The antibody Fv studied here covers a mostly helical surface of an SOS-response transcriptional repressor, where charged and polar side chains lie alongside hydrophobic ones and short loops border the helices. All structures and all changes in binding come from computation, not from experiment.

Target: MPYLNLKGEMAKRNVHIEDISKLLDLHRNSVANKINGKSSFSISEAFKIRNAFFAGEDIEYLFKKE

Starting Fv: VH: QVQLQQSGPGLVKPSQTLSLTCAISGDSVSAIGRVWNWIRQSPSRGLEWLGRILYFTHFFNDYALSVKSRITINPDTSKNQFSLQLNSVTPEDTAVYYCARSLNAEILVFAIWGQGTLVTVSS VL: DIQMTQSPSSLSASVGDRVTITCRASQTIYDELAWYQQKPGKAPKLLIYAASTLQSGVPSRFSGSGSGTDFTLTISSLQPEDFATYYCQQYNGWPTFGQGTKVEIK

The two are predicted to dock like this:
């Protein structure tokens, strides 16, 4: 169950997996797994991503699972 | 020990470009996760956030809607500075301008401030 | 933009008084609120973020509370150095500030 809205907004704003990896202090593979729905972002992680890169977007929209 | 030192002219004529520079000591403009902001304060409008740059793999820019069409904020990594350019100014742009560093990338509050620069827009 | 409305716009108080300033957001900002103190001729100074988290070096007489849309800054026992203007600021969206509350000596 990928975070499709998150992936779309990342593409629009040129936010890379590496940017989120540096923000959250996680390995690239861990971030990729979360984005693709193999694991979940915590509420804290979701707010960090939204506030850092997507402050204009609603957090429920951004982290809606497929 | 992080200090922000502002420079730039205090008088600008209407329709011209307001240009200010913020020099950073004790930190790097390209340090990972750093957020560098411009904020202004006037009696009529109070405190207004104007925009920021954020560095991770590259610089991201974000600007307040009210000035988005006229504003540019640029890093200068070789001089360890960042700048504000505001085009087509009017007397309503008269304010004290501040540069500031945010607390971190996800908490957009302003912990370190420059000394402030009064910019008057007058003919 | 999220509008921030402070109340009162000014107040007079004596040293030792308990002072309360309120801030209301036009929509929920959860706990994403900061408070600043500003003295004439100086940049604002961060006091509180995340509604209630004291910034390092800020005296414990300052406290913040609230969530959602309604927030309060409290000074438990006003000191002479606390006469200043206080601002709230939200960071749920792009930053916006309240209009300020001037605290004056009575």
């Amino acid at each position: 169950m990928p975070y499709l809205n998150l992936k779309g907004e990342m593409a629009k704003r040129n936010v890379h997996i590496e940017d989120i990896s540096k923000l959250l202090d996680l390995h690239r593979n861990s971030v990729a797994n979360k984005i693709n729905g193999k694991s979940s972002f915590s509420i804290s992680e979701a707010f960090k991503i939204r506030n850092a890169f997507f402050a204009g977007e609603d957090i429920e929209y951004l982290f809606k699972k497929e | 020990q992080v200090q922000l030192q502002q420079s730039g002219p205090g008088l600008v004529k209407p329709s011209q470009t307001l240009s200010l520079t913020c020099a950073i000591s004790g930190d790097s403009v390209s340090a990972i996760g750093r957020v560098w902001n411009w904020i202004r304060q006037s009696p009529s409008r109070g405190l207004e956030w104007l925009g920021r740059i954020l560095y991770f793999t590259h610089f991201f820019n974000d600007y307040a809607l009210s000035v988005k069409s006229r504003i540019t904020i640029n890093p200068d990594t070789s001089k360890n500075q960042f700048s504000l350019q505001l085009n087509s100014v009017t007397p309503e742009d008269t304010a004290v301008y501040y540069c500031a560093r945010s607390l971190n990338a996800e908490i957009l509050v302003f912990a370190i401030w420059g000394q402030g620069t009064l910019v008057t827009v007058s003919s | 933009d999220i509008q921030m409305t402070q109340s009162p716009s000014s107040l007079s108080a004596s040293v030792g008084d308990r002072v309360t300033i309120t801030c209301r957001a036009s929509q929920t900002i959860y706990d994403e609120l900061a408070w600043y103190q500003q003295k004439p001729g100086k940049a604002p100074k961060l006091l509180i973020y995340a509604a209630s988290t004291l910034q390092s070096g800020v005296p414990s007489r300052f406290s913040g509370s609230g969530s959602g849309t309604d927030f309060t800054l409290t000074i438990s026992s006003l000191q002479p150095e606390d006469f200043a203007t206080y601002y709230c600021q939200q960071y749920n969206g792009w930053p916006t500030f309240g209009q300020g509350t001037k605290v004056e000596i009575k």

Residues are numbered sequentially along each chain, not by an antibody scheme. The covered surface joins two stretches of the target, R13 to L23 and F47 to G56. Each step makes one or more replacements in the template, the best design so far, and is judged against it.

## Step 1: Heavy-chain L54F

Problem: What happens when heavy-chain L54F puts an aromatic ring into CDR-H2?

Solution: Predicted binding is essentially unchanged, so the template stays. Leucine and phenylalanine both rest against target F53, suggesting that either hydrophobic shape serves. A new backbone hydrogen bond from heavy-chain N61 to target R13 brings no evident benefit.

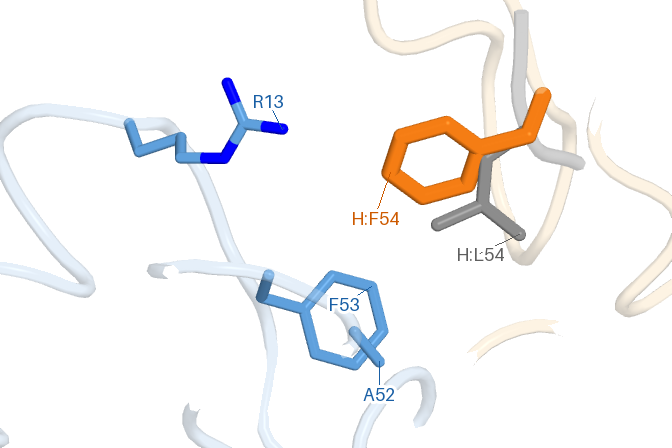
Heavy-chain L54F near target R13, A52 and F53, with the old side chain gray, the new one orange and target residues blue. Throughout, dashed lines are the polar contacts of just the one model drawn; the text goes by what most predictions agree on, which may be fewer bonds.

## Step 2: Heavy-chain F56Y

Problem: How does CDR-H2 respond to the hydroxyl added by heavy-chain F56Y?

Solution: The result is a predicted loss, and phenylalanine is retained. Both rings lie against target D19, K22, L23 and F53. The hydroxyl finds no hydrogen-bond partner there, so it may give up water without compensation.

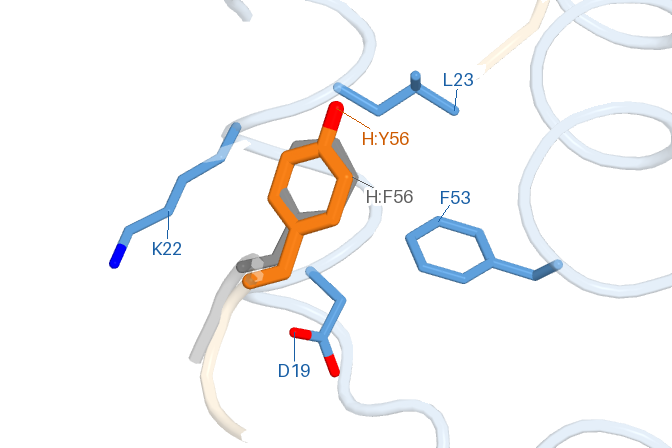
Heavy-chain F56Y with target D19, K22, L23 and F53.

## Step 3: Heavy-chain I32L

Problem: Does moving a side-chain branch through heavy-chain I32L, in CDR-H1, matter?

Solution: It makes no real difference to predicted binding, and the template stands. Either isomer leans on target K22. Lysine has a flexible hydrocarbon stem, which can probably accommodate both shapes.

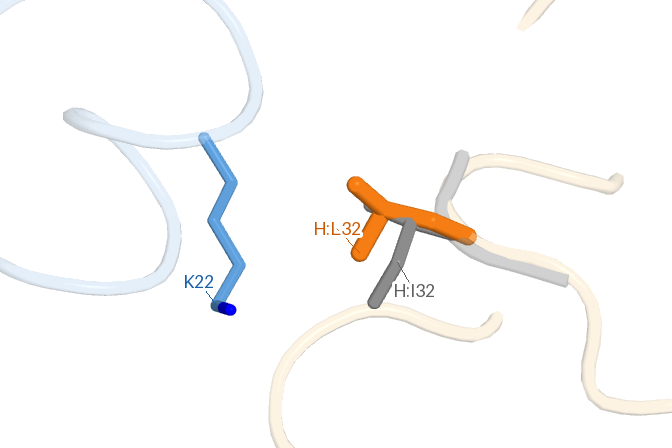
Heavy-chain I32L beside target K22.

## Step 4: Heavy-chain T57R

Problem: What comes of a long, positive side chain in CDR-H2, through heavy-chain T57R?

Solution: A predicted loss follows, so threonine stays. Threonine sits against target E18 and D19, hydrogen bonding to D19 through both backbone and side chain. Arginine trades that arrangement for a salt bridge with D19 and hydrogen bonds to target H16 and the N14 backbone.

Other contacts appear nearby, but heavy-chain H58 loses its packing with target N14, and heavy-chain F60 with D19. The new polar links apparently cannot repay the loss of threonine's close fit.

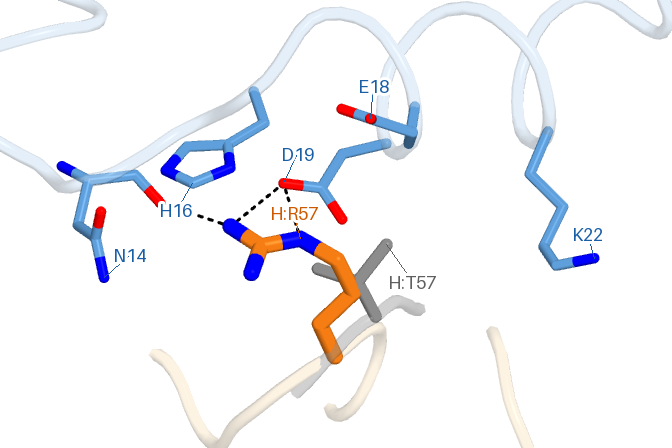
Heavy-chain T57R with target N14, H16, E18, D19 and K22.

## Step 5: Heavy-chain A105V

Problem: What does the extra bulk of heavy-chain A105V do in CDR-H3?

Solution: It causes a large predicted loss and is discarded. Alanine only grazes target L23, N51 and A52, whereas valine presses against L23 and A52. Heavy-chain L54 loses its contact with target F53, although heavy-chain R52 and N61 gain hydrogen bonds. The branched side chain may be too big for the space, shifting its neighbours.

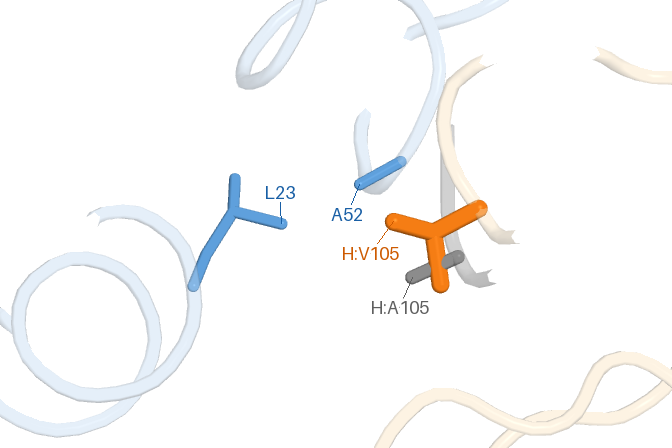
Heavy-chain A105V beside target L23 and A52.

## Step 6: Heavy-chain F60Y

Problem: How does a hydroxyl fare at another CDR-H2 position, with heavy-chain F60Y?

Solution: The outcome is a predicted loss, leaving the template as it is. Tyrosine keeps phenylalanine's contacts with target V15, D19 and F53 and adds hydrogen bonds to D19 and the N14 backbone. However, heavy-chain H58 loses its own bond to that backbone. The hydroxyl seems to displace an existing partner, and burying it may carry a further cost.

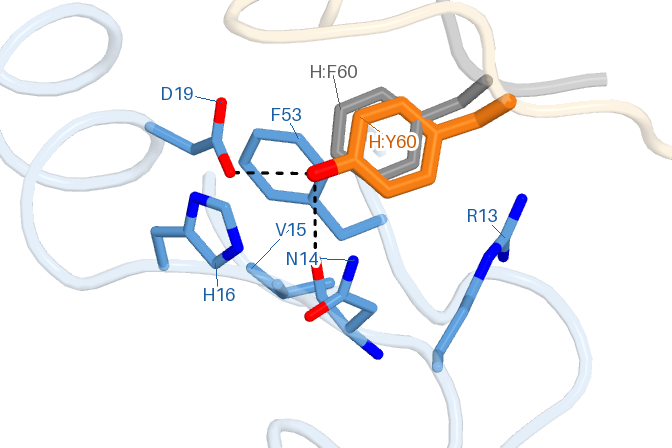
Heavy-chain F60Y with target R13, N14, V15, H16, D19 and F53.

## Step 7: Heavy-chain E106H

Problem: What follows when heavy-chain E106H exchanges a CDR-H3 acid for histidine?

Solution: This is a predicted gain, and H106 enters the template. Both residues lie against target K48 and hydrogen bond to target N51 through their backbone. With the same contacts before and after, the cause of the gain is unclear.

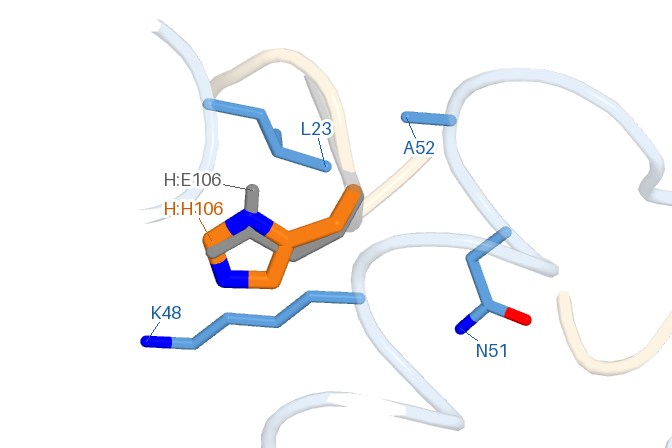
Heavy-chain E106H with target L23, K48, N51 and A52.

## Step 8: Heavy-chain T57Y, N61W and A105V

Problem: How do heavy-chain T57Y and N61W in CDR-H2 combine with A105V in CDR-H3?

Solution: Together they give a large predicted loss, and none is kept. Tyrosine abandons threonine's hydrogen bonds to target D19 and lies against K22, while heavy-chain I32 loses K22 and heavy-chain F60 loses D19. Tryptophan, like asparagine, only skims target R13, and valine again meets target A52. A105V is costly alone in step 5, but each replacement's share here cannot be separated.

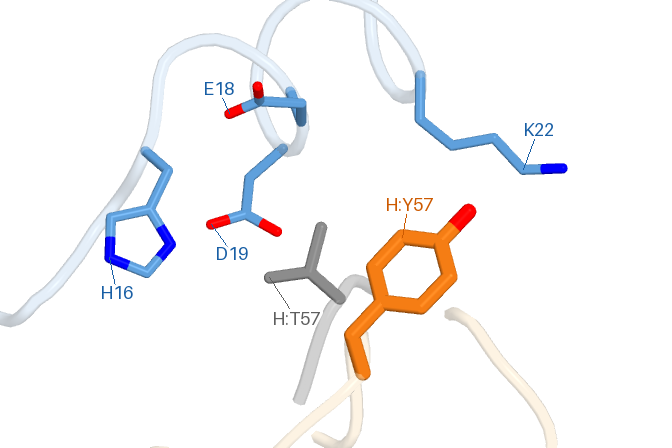
Heavy-chain T57Y with target H16, E18, D19 and K22.

## Step 9: Heavy-chain R52Y

Problem: What is the effect of removing a positive charge from CDR-H2 with heavy-chain R52Y?

Solution: A large predicted loss results, so arginine remains. Tyrosine removes the close approach of like charges with target R13 and still hydrogen bonds to the target A52 backbone. These contacts do not explain the loss, though arginine's reach and flexibility may matter.

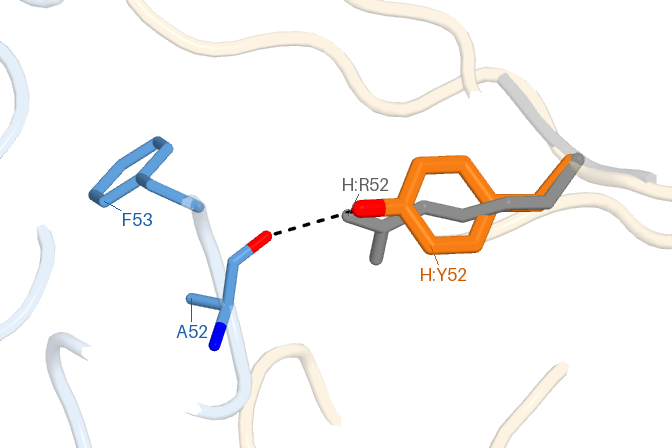
Heavy-chain R52Y near target A52 and F53.

## Step 10: Light-chain N92Q

Problem: Does lengthening a CDR-L3 amide through light-chain N92Q change anything?

Solution: Predicted binding holds level, and the template is unchanged. Both residues hydrogen bond to target R50 through their backbone, an interaction that need not depend on side-chain length.

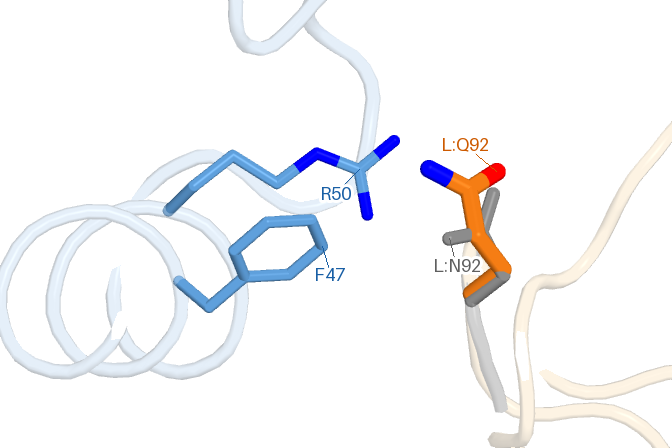
Light-chain N92Q near target F47 and R50.

## Step 11: Heavy-chain N61E and L108D, light-chain E32Y

Problem: What do heavy-chain N61E in CDR-H2, heavy-chain L108D in CDR-H3 and light-chain E32Y in CDR-L1 do together?

Solution: The predicted effect is neutral, and the set is not carried forward. Heavy-chain E61 makes a backbone hydrogen bond to target R13, while heavy-chain D108, like leucine, only brushes target N51. Light-chain position 32 exchanges a hydrogen bond to N51 for packing against target F47.

Light-chain N92 also gains a hydrogen bond to target R50, and heavy-chain R52 is no longer close to R13. The individual effects may be small or may cancel.

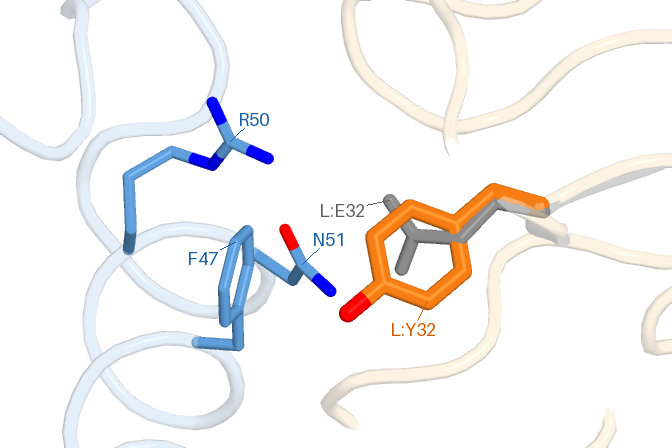
Light-chain E32Y with target F47, R50 and N51.

## Step 12: Light-chain Y91N

Problem: What happens when light-chain Y91N replaces a CDR-L3 ring with a small amide?

Solution: The replacement brings a predicted gain and joins the template. Tyrosine and asparagine each make only marginal contact with target N51, so the interface offers no direct explanation.

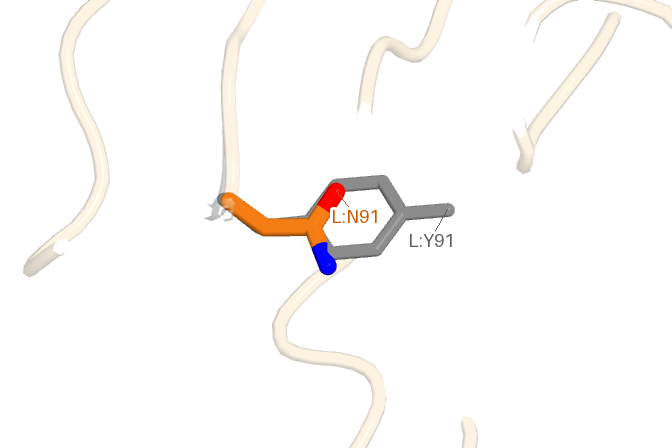
Light-chain Y91N, with no target residue close enough to be drawn.

## Step 13: Heavy-chain L54F, light-chain E32M and N91W

Problem: How does the template respond to heavy-chain L54F combined with light-chain E32M and N91W?

Solution: It shows a predicted gain, and all three are adopted. Heavy-chain F54 keeps the contact with target F53, and light-chain W91 stays at the fringe of target N51. Light-chain M32 gives up glutamate's hydrogen bond to N51 and settles against target F47, a natural partner for a flexible, nonpolar side chain.

Elsewhere, heavy-chain T57 gains a hydrogen bond to target H16, while heavy-chain F60 and the N61 backbone engage target R13. L54F alone is neutral in step 1, but the gain cannot be assigned to any one replacement.

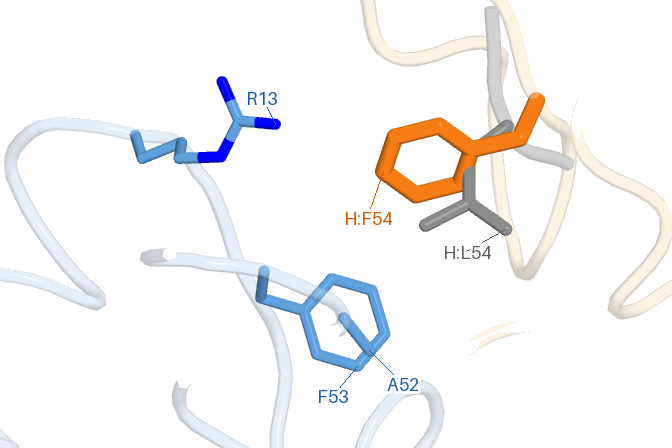
Heavy-chain L54F with target R13, A52 and F53.

## Step 14: Heavy-chain H106D

Problem: What does returning an acid to CDR-H3 through heavy-chain H106D do?

Solution: Predicted binding scarcely moves, and histidine stays. Aspartate preserves the packing against target K48 and the backbone hydrogen bond to N51. Since this acid is tolerated, the gain in step 7 is unlikely to come simply from removing negative charge.

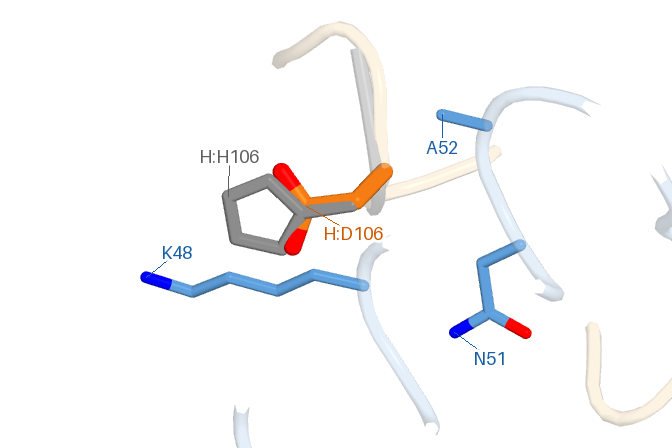
Heavy-chain H106D with target K48, N51 and A52.

## Step 15: Heavy-chain F56H

Problem: How does a smaller, polar ring fare in CDR-H2, with heavy-chain F56H?

Solution: It produces a predicted loss and is dropped. Histidine still meets target D19, K22 and F53 and adds a hydrogen bond to D19, but no longer reaches L23. Heavy-chain T57 loses its bond to target H16, and heavy-chain H58 its bond to the N14 backbone. Together with step 2, this suggests that the site prefers a fully nonpolar ring.

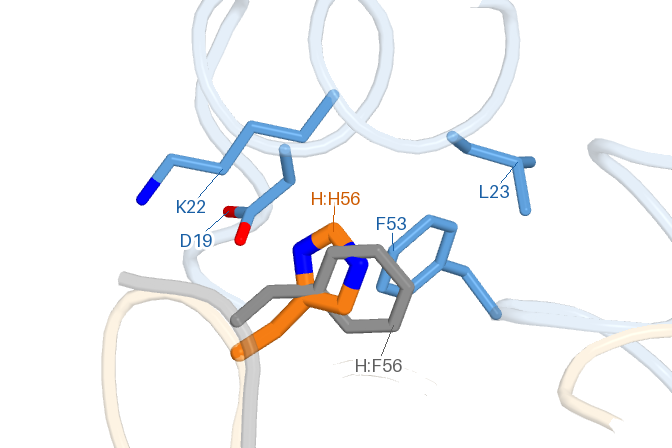
Heavy-chain F56H with target D19, K22, L23 and F53.

## Step 16: Light-chain W91Q

Problem: Does trading a large CDR-L3 ring for an amide through light-chain W91Q matter?

Solution: No appreciable change is predicted, so tryptophan remains. Neither residue does more than graze target N51. Their similar performance suggests that step 13 does not depend on tryptophan's bulk.

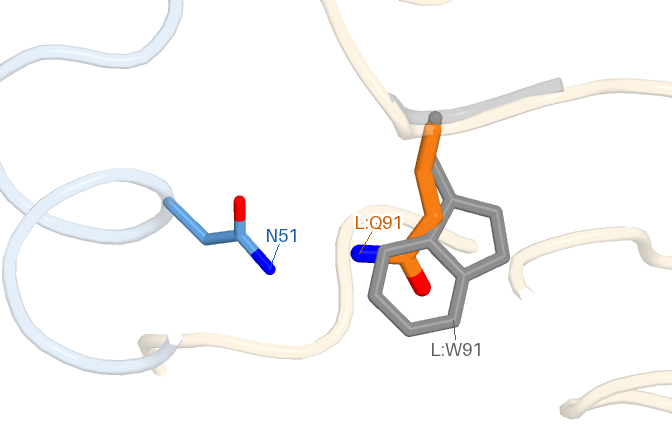
Light-chain W91Q near target N51.

## Step 17: Heavy-chain F54N and F56Q, light-chain N92L

Problem: What results from heavy-chain F54N and F56Q together with light-chain N92L?

Solution: The predicted loss is large, and the template is retained. The variant cannot be placed reliably on the target, so its contacts are unknown. The replacements remove the heavy-chain rings that cover target F53 and its neighbours, along with the light-chain amide that bonds to target R50. Losing that hydrophobic cover is a plausible cause, though no replacement is isolated.

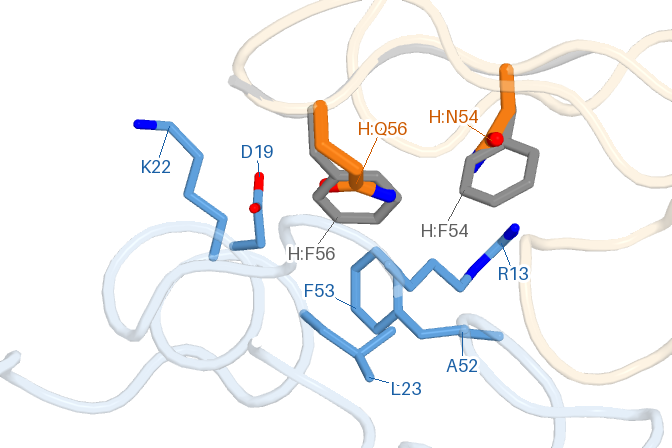
Heavy-chain F56Q and F54N, laid onto the template's pose, with target R13, D19, K22, L23, A52 and F53.

## The resulting design

The best design is the template from step 13, carrying heavy-chain L54F and E106H and light-chain E32M and Y91W. It shows a large predicted gain over the start, and its interface is modelled with confidence.

Final Fv: VH: QVQLQQSGPGLVKPSQTLSLTCAISGDSVSAIGRVWNWIRQSPSRGLEWLGRIFYFTHFFNDYALSVKSRITINPDTSKNQFSLQLNSVTPEDTAVYYCARSLNAHILVFAIWGQGTLVTVSS VL: DIQMTQSPSSLSASVGDRVTITCRASQTIYDMLAWYQQKPGKAPKLLIYAASTLQSGVPSRFSGSGSGTDFTLTISSLQPEDFATYYCQQWNGWPTFGQGTKVEIK

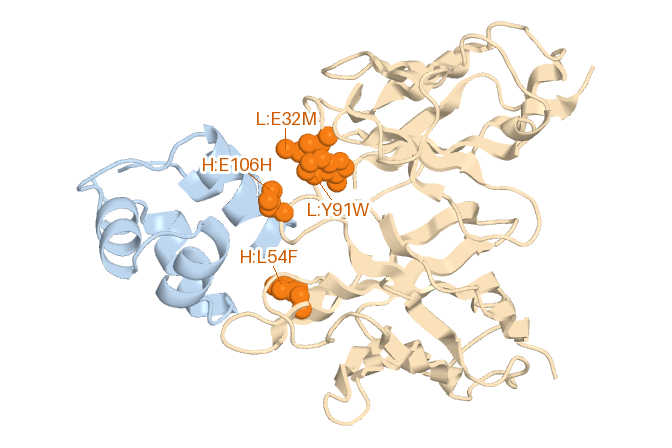
The whole final complex, with the target pale blue, the binder pale orange and side chains that differ from the start as orange spheres.

## What this target wants

The predictions favor a hydrophobic CDR-H2 face over target V15, L23 and F53, with phenylalanine at heavy-chain 56 and 60 and leucine or phenylalanine at 54. Beside it, they favor keeping heavy-chain T57 for its hydrogen bonds to target D19, and heavy-chain R52 despite the nearby target R13. Heavy-chain H58 at target N14 and D62, salt-bridged to R13, also contribute contacts but are never replaced.

In CDR-H3, the predictions favor a small alanine at heavy-chain 105 and histidine or aspartate at 106, beside target K48 and N51. In the best design, light-chain Y30 and M32 cover target F47, light-chain N92 bonds to R50, and light-chain W94 lies against A55 and G56. Light-chain 91 is peripheral and accepts both an amide and tryptophan.

The changes to avoid, according to the predictions, are polar groups on the rings at heavy-chain 56 and 60, bulky side chains at 57 and 105, and tyrosine at 52. On this surface, an added hydrogen bond or salt bridge is no assurance of a predicted gain when it disturbs contacts already in place.